Side-chain preferences of a minibinder against a YceI-like protein

The surface covered by the binder consists mostly of loops, with a few strand residues, and mixes nonpolar side chains with positively charged ones. It belongs to a lipid/polyisoprenoid-binding YceI-like domain-containing protein from Actinomycetes, and the sequence shown may be a single domain of that protein.

Target sequence: MSVEGTWNLSVSTPVGTMKAVLELRVQDTVLTGVARGAGEEVPLGDLALDGDRLTWKQSVTKPMRLNLAFDVTVDGDTLRGTSRAGRLPASKVTGERRTAPERRA

Starting design, a helical minibinder of 87 residues: DDEEEIISEKQYREYVEAAKFFVKLFKWLRKHESYETIREIMKEIAEDNPAFFRWLKRNHKKVAKDYLNEDQKRNLKLLIKVIREVQ

Here is the predicted structure of the unmutated complex.
Amino acid sequence: MSVEGTWNLSVSTPVGTMKAVLELRVQDTVLTGVARGAGEEVPLGDLALDGDRLTWKQSVTKPMRLNLAFDVTVDGDTLRGTSRAGRLPASKVTGERRTAPERRA
Amino acid sequence: DDEEEIISEKQYREYVEAAKFFVKLFKWLRKHESYETIREIMKEIAEDNPAFFRWLKRNHKKVAKDYLNEDQKRNLKLLIKVIREVQ
Repeated sequence: MSVEGTWNLSVSTPVGTMKAVLELRVQDTVLTGVARGAGEEVPLGDLALDGDRLTWKQSVTKPMRLNLAFDVTVDGDTLRGTSRAGRLPASKVTGERRTAPERRA
Repeated sequence: DDEEEIISEKQYREYVEAAKFFVKLFKWLRKHESYETIREIMKEIAEDNPAFFRWLKRNHKKVAKDYLNEDQKRNLKLLIKVIREVQ
């Protein structure tokens, strides 16, 4: 099962919905990725895939610094799960895979 | 005589939006978490955001006057009290 590609994420927090773009790649059997949102791009930490379960950590700095932990289940071109910032209650996460941009020939 | 931090208009707008976000989060936390848990959460966040909370402590009255309704003002005041307790 491949989790590679560009994913449009929605994070539903008690105080609002936040959007992000997740980019995942496999390089020499190693899964790596970055997250983009709120004018930032940050590398994914502790990125792991266990069956359909995808987990990672990321730090965002806009509007303020938060250290987020994501725990999602991937089902084809969709994902759903949770995001947690420290001791704050978990936020609902959903996501959909997008086609990567094409190079012109 | 501590120097006021000079920030750009963009940074100012970002800080105001962060303040509004934290007021909403703090209000939600007061409904759903104990005071002790709120203190622990805010301590962790403040340790991760020292420049922002230093700015907010100095500027919260202006932010309240210019950008917040009365309920938000009350919550910002309580938030600042908690931040001062945990720093």

All structures and binding effects are computational estimates that have not been tested by experiment. Each candidate carries mutations in the binder and is compared with its parent, the reference, which is the best design so far.

(1) W28Y replaces a helix 1 tryptophan that rests against the target's Pro14 and Pro89. The prediction rates this candidate equivalent to the reference, which is retained. Tyr28 keeps Pro14 but loses Pro89, suggesting that a smaller aromatic ring suffices here.

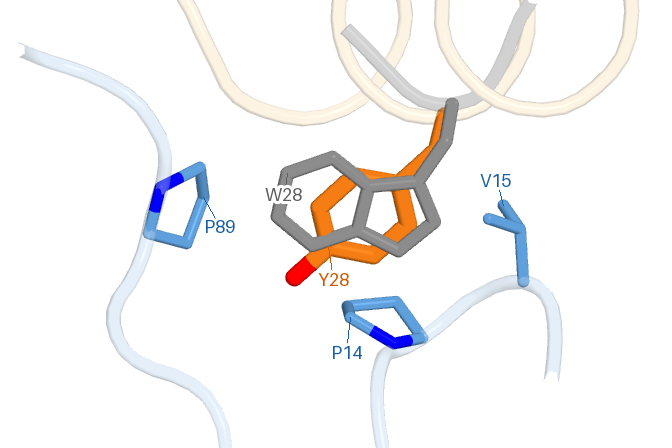
W28Y beside target Pro14, Val15 and Pro89, with the old side chain in gray, the new one in orange and target residues in blue. These views use one predicted model apiece and draw its polar contacts as dashes; some don't hold up in repeat predictions, and the text doesn't count them.

(2) E14P removes a helix 1 glutamate that forms a salt bridge with the target's Lys62. The modelled interaction is essentially unaffected, and the reference stands. The new proline makes no lasting contact with the target, so the salt bridge probably contributes little.

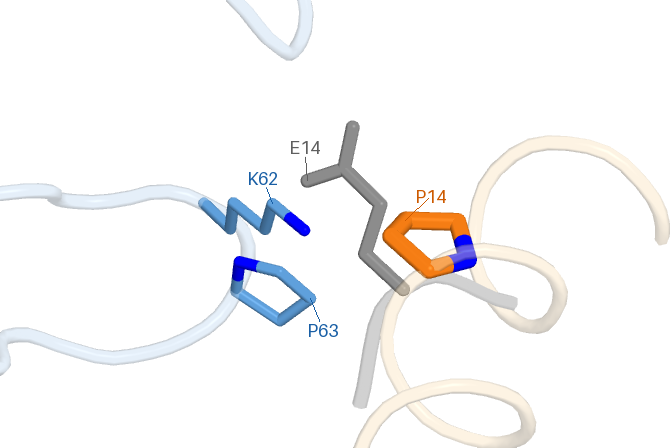
E14P with target Lys62 and Pro63.

(3) E14Q + W28Y alters both the partner of target Lys62 and the ring lying on target Pro14 and Pro89. The variant shows unchanged predicted binding and is not carried forward. Gln14 only grazes the target's Lys62 and Pro63, while Tyr28 again holds Pro14, in keeping with the tolerance seen at each position separately.

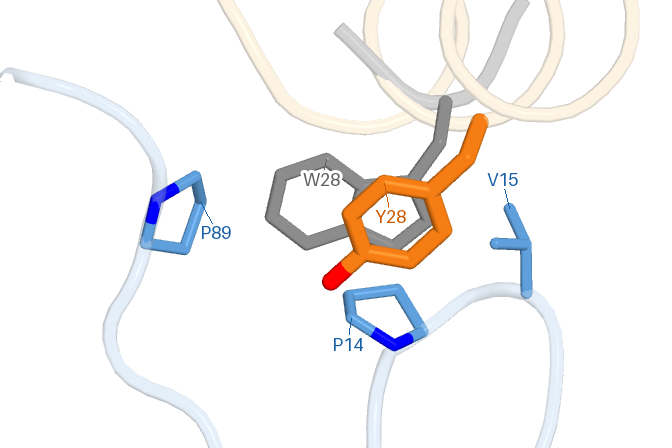
W28Y in this candidate, with target Pro14, Val15 and Pro89.

(4) L25F puts an aromatic ring in place of a helix 1 leucine that lies against the target's Leu88. In a word, the prediction is worse, and Leu25 stays. The candidate cannot be placed reliably on the target, so there are no contacts to explain the loss.

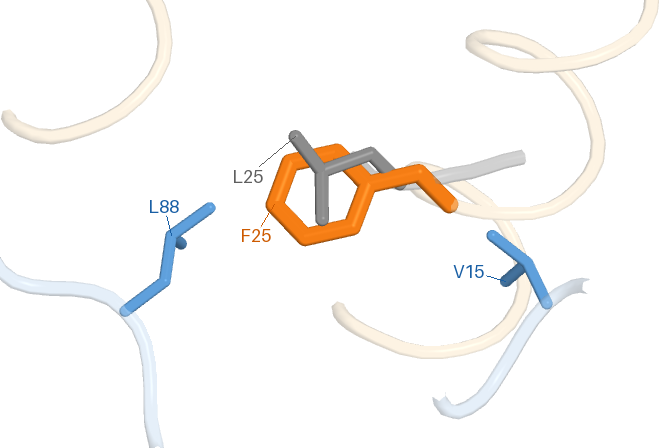
L25F with target Val15 and Leu88.

(5) L29H + E33D changes a helix 1 leucine touching target Leu88 and a loop glutamate that brushes target Pro89. The computed affinity is lower than that of the reference, and neither mutation is kept. No dependable binding arrangement emerges. A polar histidine may suit nonpolar Leu88 poorly, but the two effects cannot be separated.

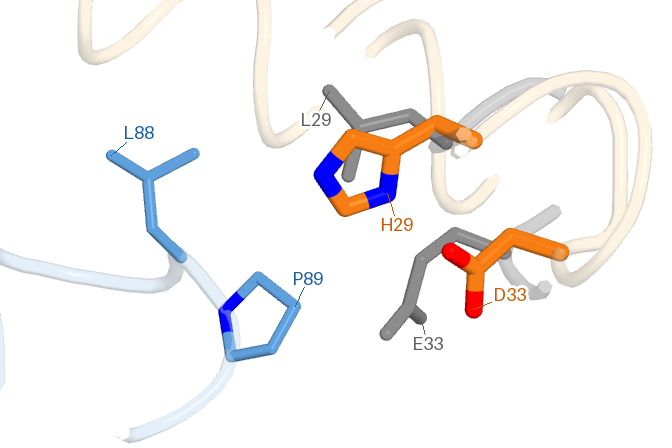
L29H + E33D with target Leu88 and Pro89.

(6) D48L replaces a helix 2 aspartate that sits against the target's Arg65. With this mutation, predicted binding improves, and the candidate becomes the reference. Leu48 makes only glancing contact with target Arg65, Leu66 and Asn67, so closer packing does not explain the gain. One possibility is that leucine avoids the cost of stripping water from a carboxylate.

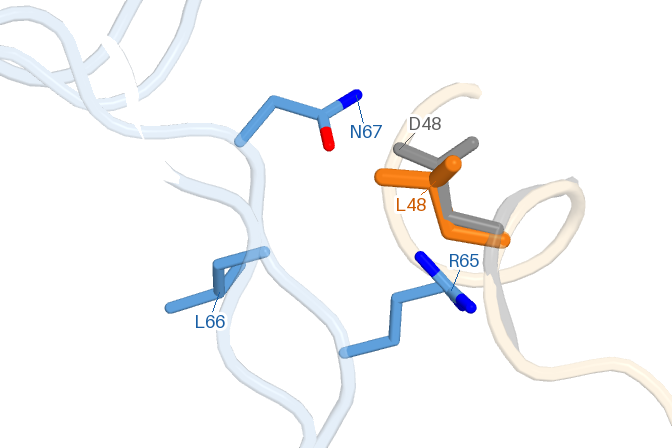
D48L with target Arg65, Leu66 and Asn67.

(7) E40L + I45L changes two helix 2 residues: a glutamate that lies along target Arg87 and forms a salt bridge with it, and an isoleucine resting on target Leu66. The pair is computed to be better than the reference, and both mutations are carried forward. Leu40 and Leu45 merely skim those same partners. The contacts do not account for the improvement, and neither mutation can be credited alone.

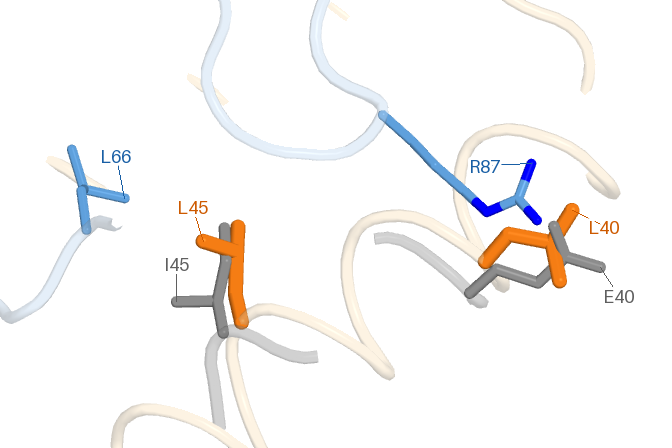
E40L + I45L with target Leu66 and Arg87.

(8) W28M + E44W replaces the tryptophan on target Pro14 and Pro89, along with a helix 2 glutamate that holds target Arg87 by a salt bridge and a hydrogen bond to its backbone. The predicted interaction suffers greatly, and the reference is kept. The model finds no convincing placement for this binder. Tryptophan cannot reproduce the carboxylate's bonds, although losing the aromatic ring at position 28 may also matter.

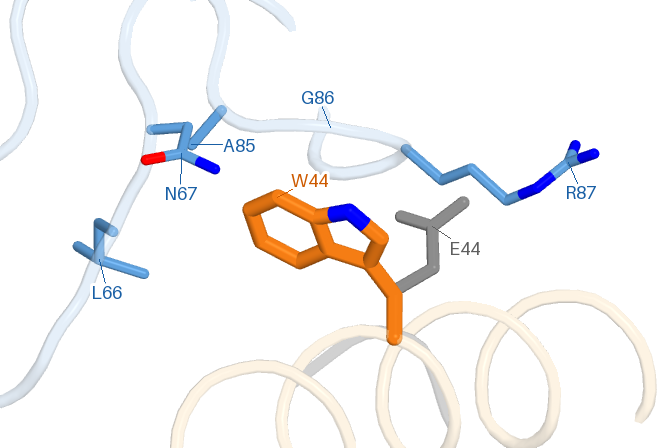
E44W, superimposed on the earlier design's pose, with target Leu66, Asn67, Ala85, Gly86 and Arg87.

(9) L25W + L40A enlarges the leucine on target Leu88 and shortens the one near target Arg87. The variant shows about the same modelled binding and is set aside. Trp25 spreads across target Thr13, Pro14, Val15, Leu88 and Pro89, Ala40 settles against Arg87, and the binder's Phe53 meets target Met64. Broader contact thus need not bring a gain, and bulk alone seems unlikely to explain the L25F result.

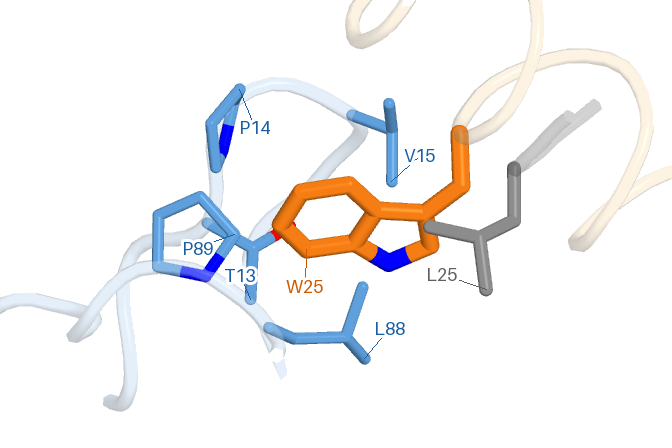
L25W with target Thr13, Pro14, Val15, Leu88 and Pro89.

(10) F22L exchanges a helix 1 phenylalanine, in contact with the target's Met64, for leucine. The computed verdict is, in short, better, and this candidate becomes the reference. Leu22 retains Met64, which the binder's Leu45 now reaches as well. The smaller side chain plausibly lets both helices close around the methionine.

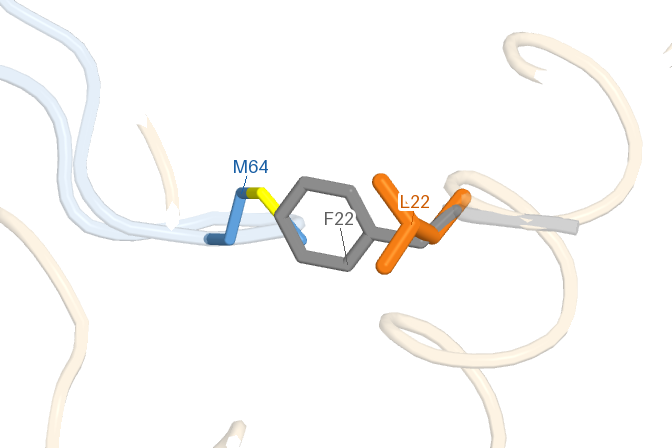
F22L with target Met64.

(11) L40E + N49W restores glutamate where leucine now leans on target Arg87, and replaces a loop asparagine that touches target Arg65 and hydrogen-bonds to its backbone. The expected affinity is far lower than that of the reference, which remains in place. The complex cannot be modelled with confidence. Since earlier references accommodate Glu40, loss of the asparagine's bond or crowding by tryptophan is the likelier cause, though N49W is not tested alone.

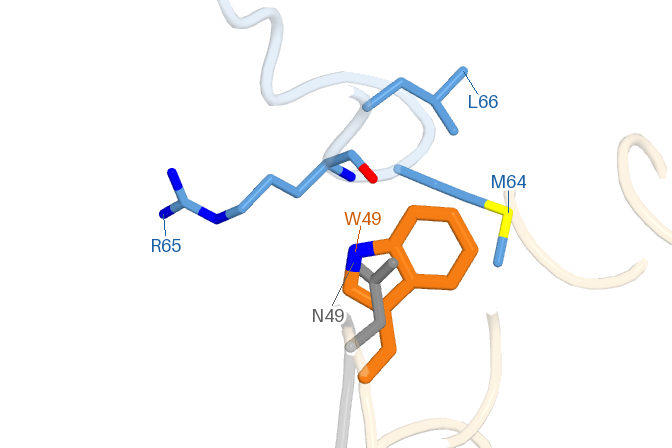
N49W with target Met64, Arg65 and Leu66.

(12) W28Y, now applied to the current reference, again replaces the tryptophan on target Pro14 and Pro89. With tyrosine, predicted binding holds steady, and Trp28 is retained. Tyr28 touches only Pro14, and the binder's Glu44 loses contact with target Gly86, apparently at little cost.

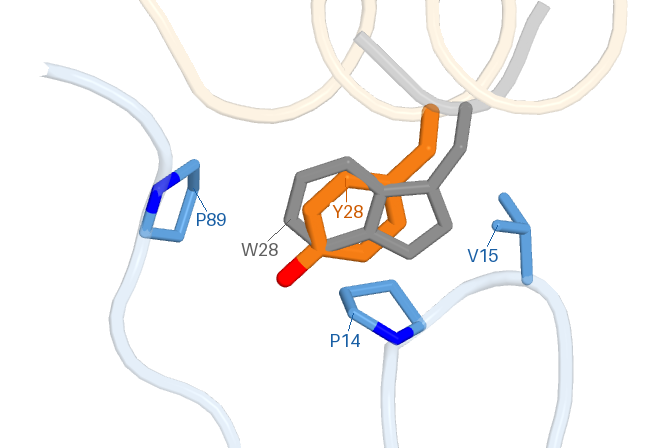
W28Y with target Pro14, Val15 and Pro89.

(13) L25I moves the branch point of the side chain facing target Leu88. The model ranks the candidate level with the reference, which stays. Ile25 contacts target Val15 instead, while the binder's Leu22 and Leu45 part from target Met64. The contacts leave unclear why these losses carry no evident penalty.

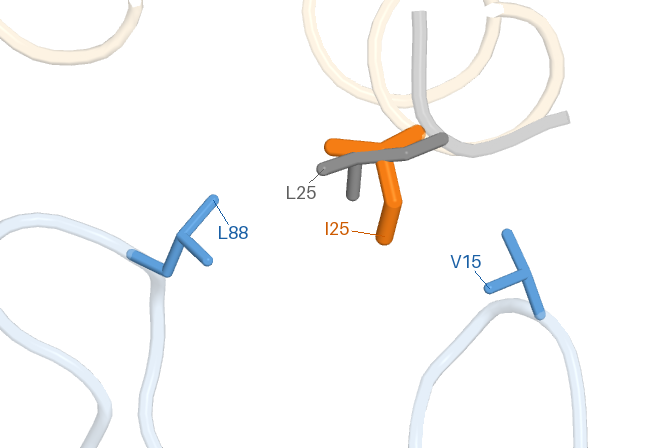
L25I with target Val15 and Leu88.

(14) L25W + I41Q changes the leucine on target Leu88 and a helix 2 isoleucine set against target Arg87 and Leu88. The computed interaction suffers severely, and both mutations are dropped. Trp25 lies on target Leu66 and Leu88, Gln41 keeps the isoleucine's partners and adds a hydrogen bond to the Arg87 backbone, and binder Glu44 leaves target Gly86. Because Trp25 is tolerated in candidate 9, a polar amide in a nonpolar site is the main suspect, though the backgrounds differ.

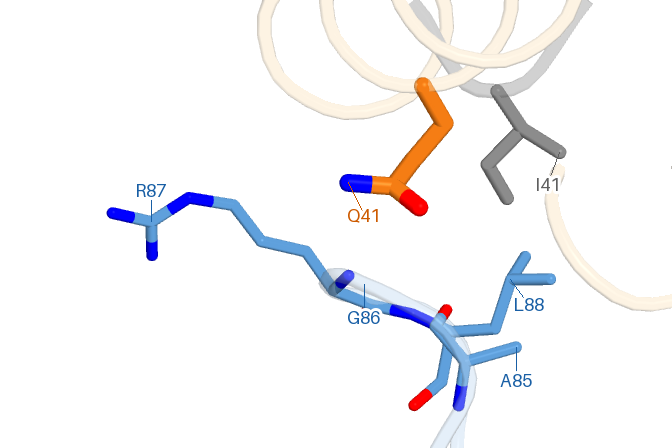
I41Q with target Ala85, Gly86, Arg87 and Leu88.

(15) T37L replaces a helix 2 threonine that has no consistent contact with the target. The variant shows essentially unchanged predicted binding and is not adopted. Leu37 reaches the target's Arg87, but further cover for this already contacted arginine seems to add little.

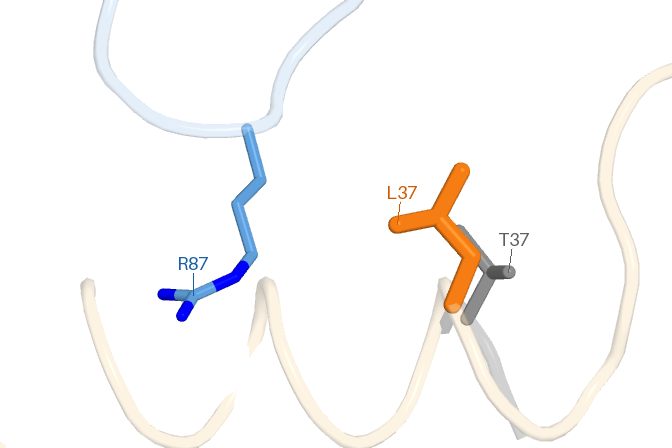
T37L with target Arg87.

(16) L22H substitutes histidine for the leucine beside the target's Met64. Put simply, the modelled result is worse, and Leu22 remains. His22 still touches Met64, but the binder's Phe52 no longer does. A polar ring probably disturbs the nonpolar cluster around the methionine.

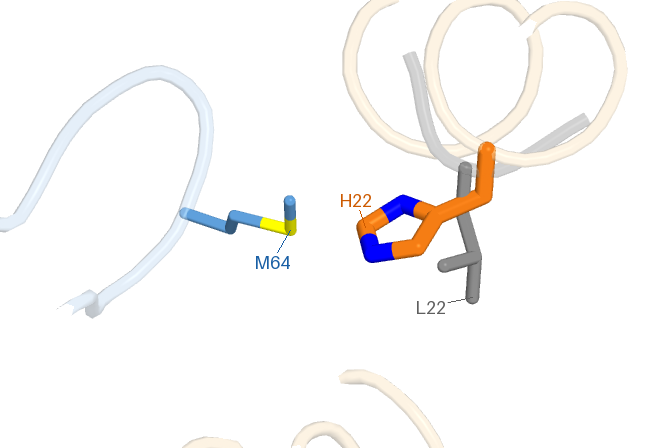
L22H with target Met64.

The best design overall is candidate 10, which carries F22L + E40L + I45L + D48L. It is predicted to bind far better than the starting design, and its interface is modelled with confidence.

Final sequence: DDEEEIISEKQYREYVEAAKFLVKLFKWLRKHESYETIRLIMKELAELNPAFFRWLKRNHKKVAKDYLNEDQKRNLKLLIKVIREVQ

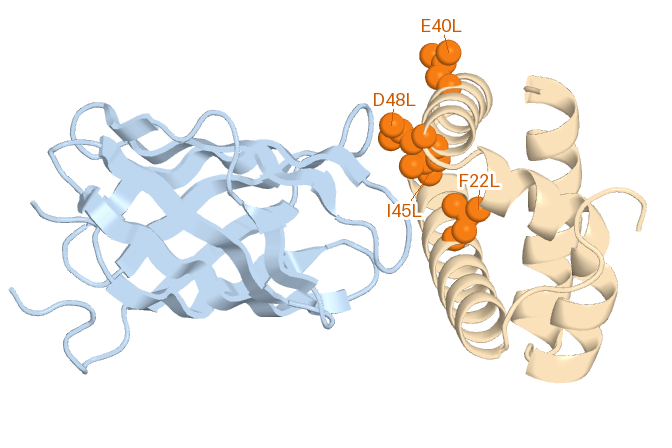
The final complex, with the target in pale blue, the binder in pale orange and side chains that differ from the start as orange spheres.

The predictions favor a largely nonpolar binder face. Ala18, Phe21, Leu22, Leu45 and Phe52 surround the target's Met64, with leucine preferred to phenylalanine or histidine at position 22. Leu25, Leu29 and Ile41 cover the target's Leu88, and either tryptophan or tyrosine at position 28 serves against its Pro14. The binder's Glu44 and Asn49 hydrogen-bond to the target backbone at Arg87 and Arg65, respectively, and appear worth preserving.

Despite the target's positive charges, the models favor leucine over aspartate at binder position 48, prefer leucines at 40 and 45 as a pair, and treat the Glu14 salt bridge as dispensable. They argue against histidine at 22 and phenylalanine at 25. Less certainly, because the evidence comes from paired mutations, they also disfavor polar residues at 29 and 41 and tryptophan at 44 or 49.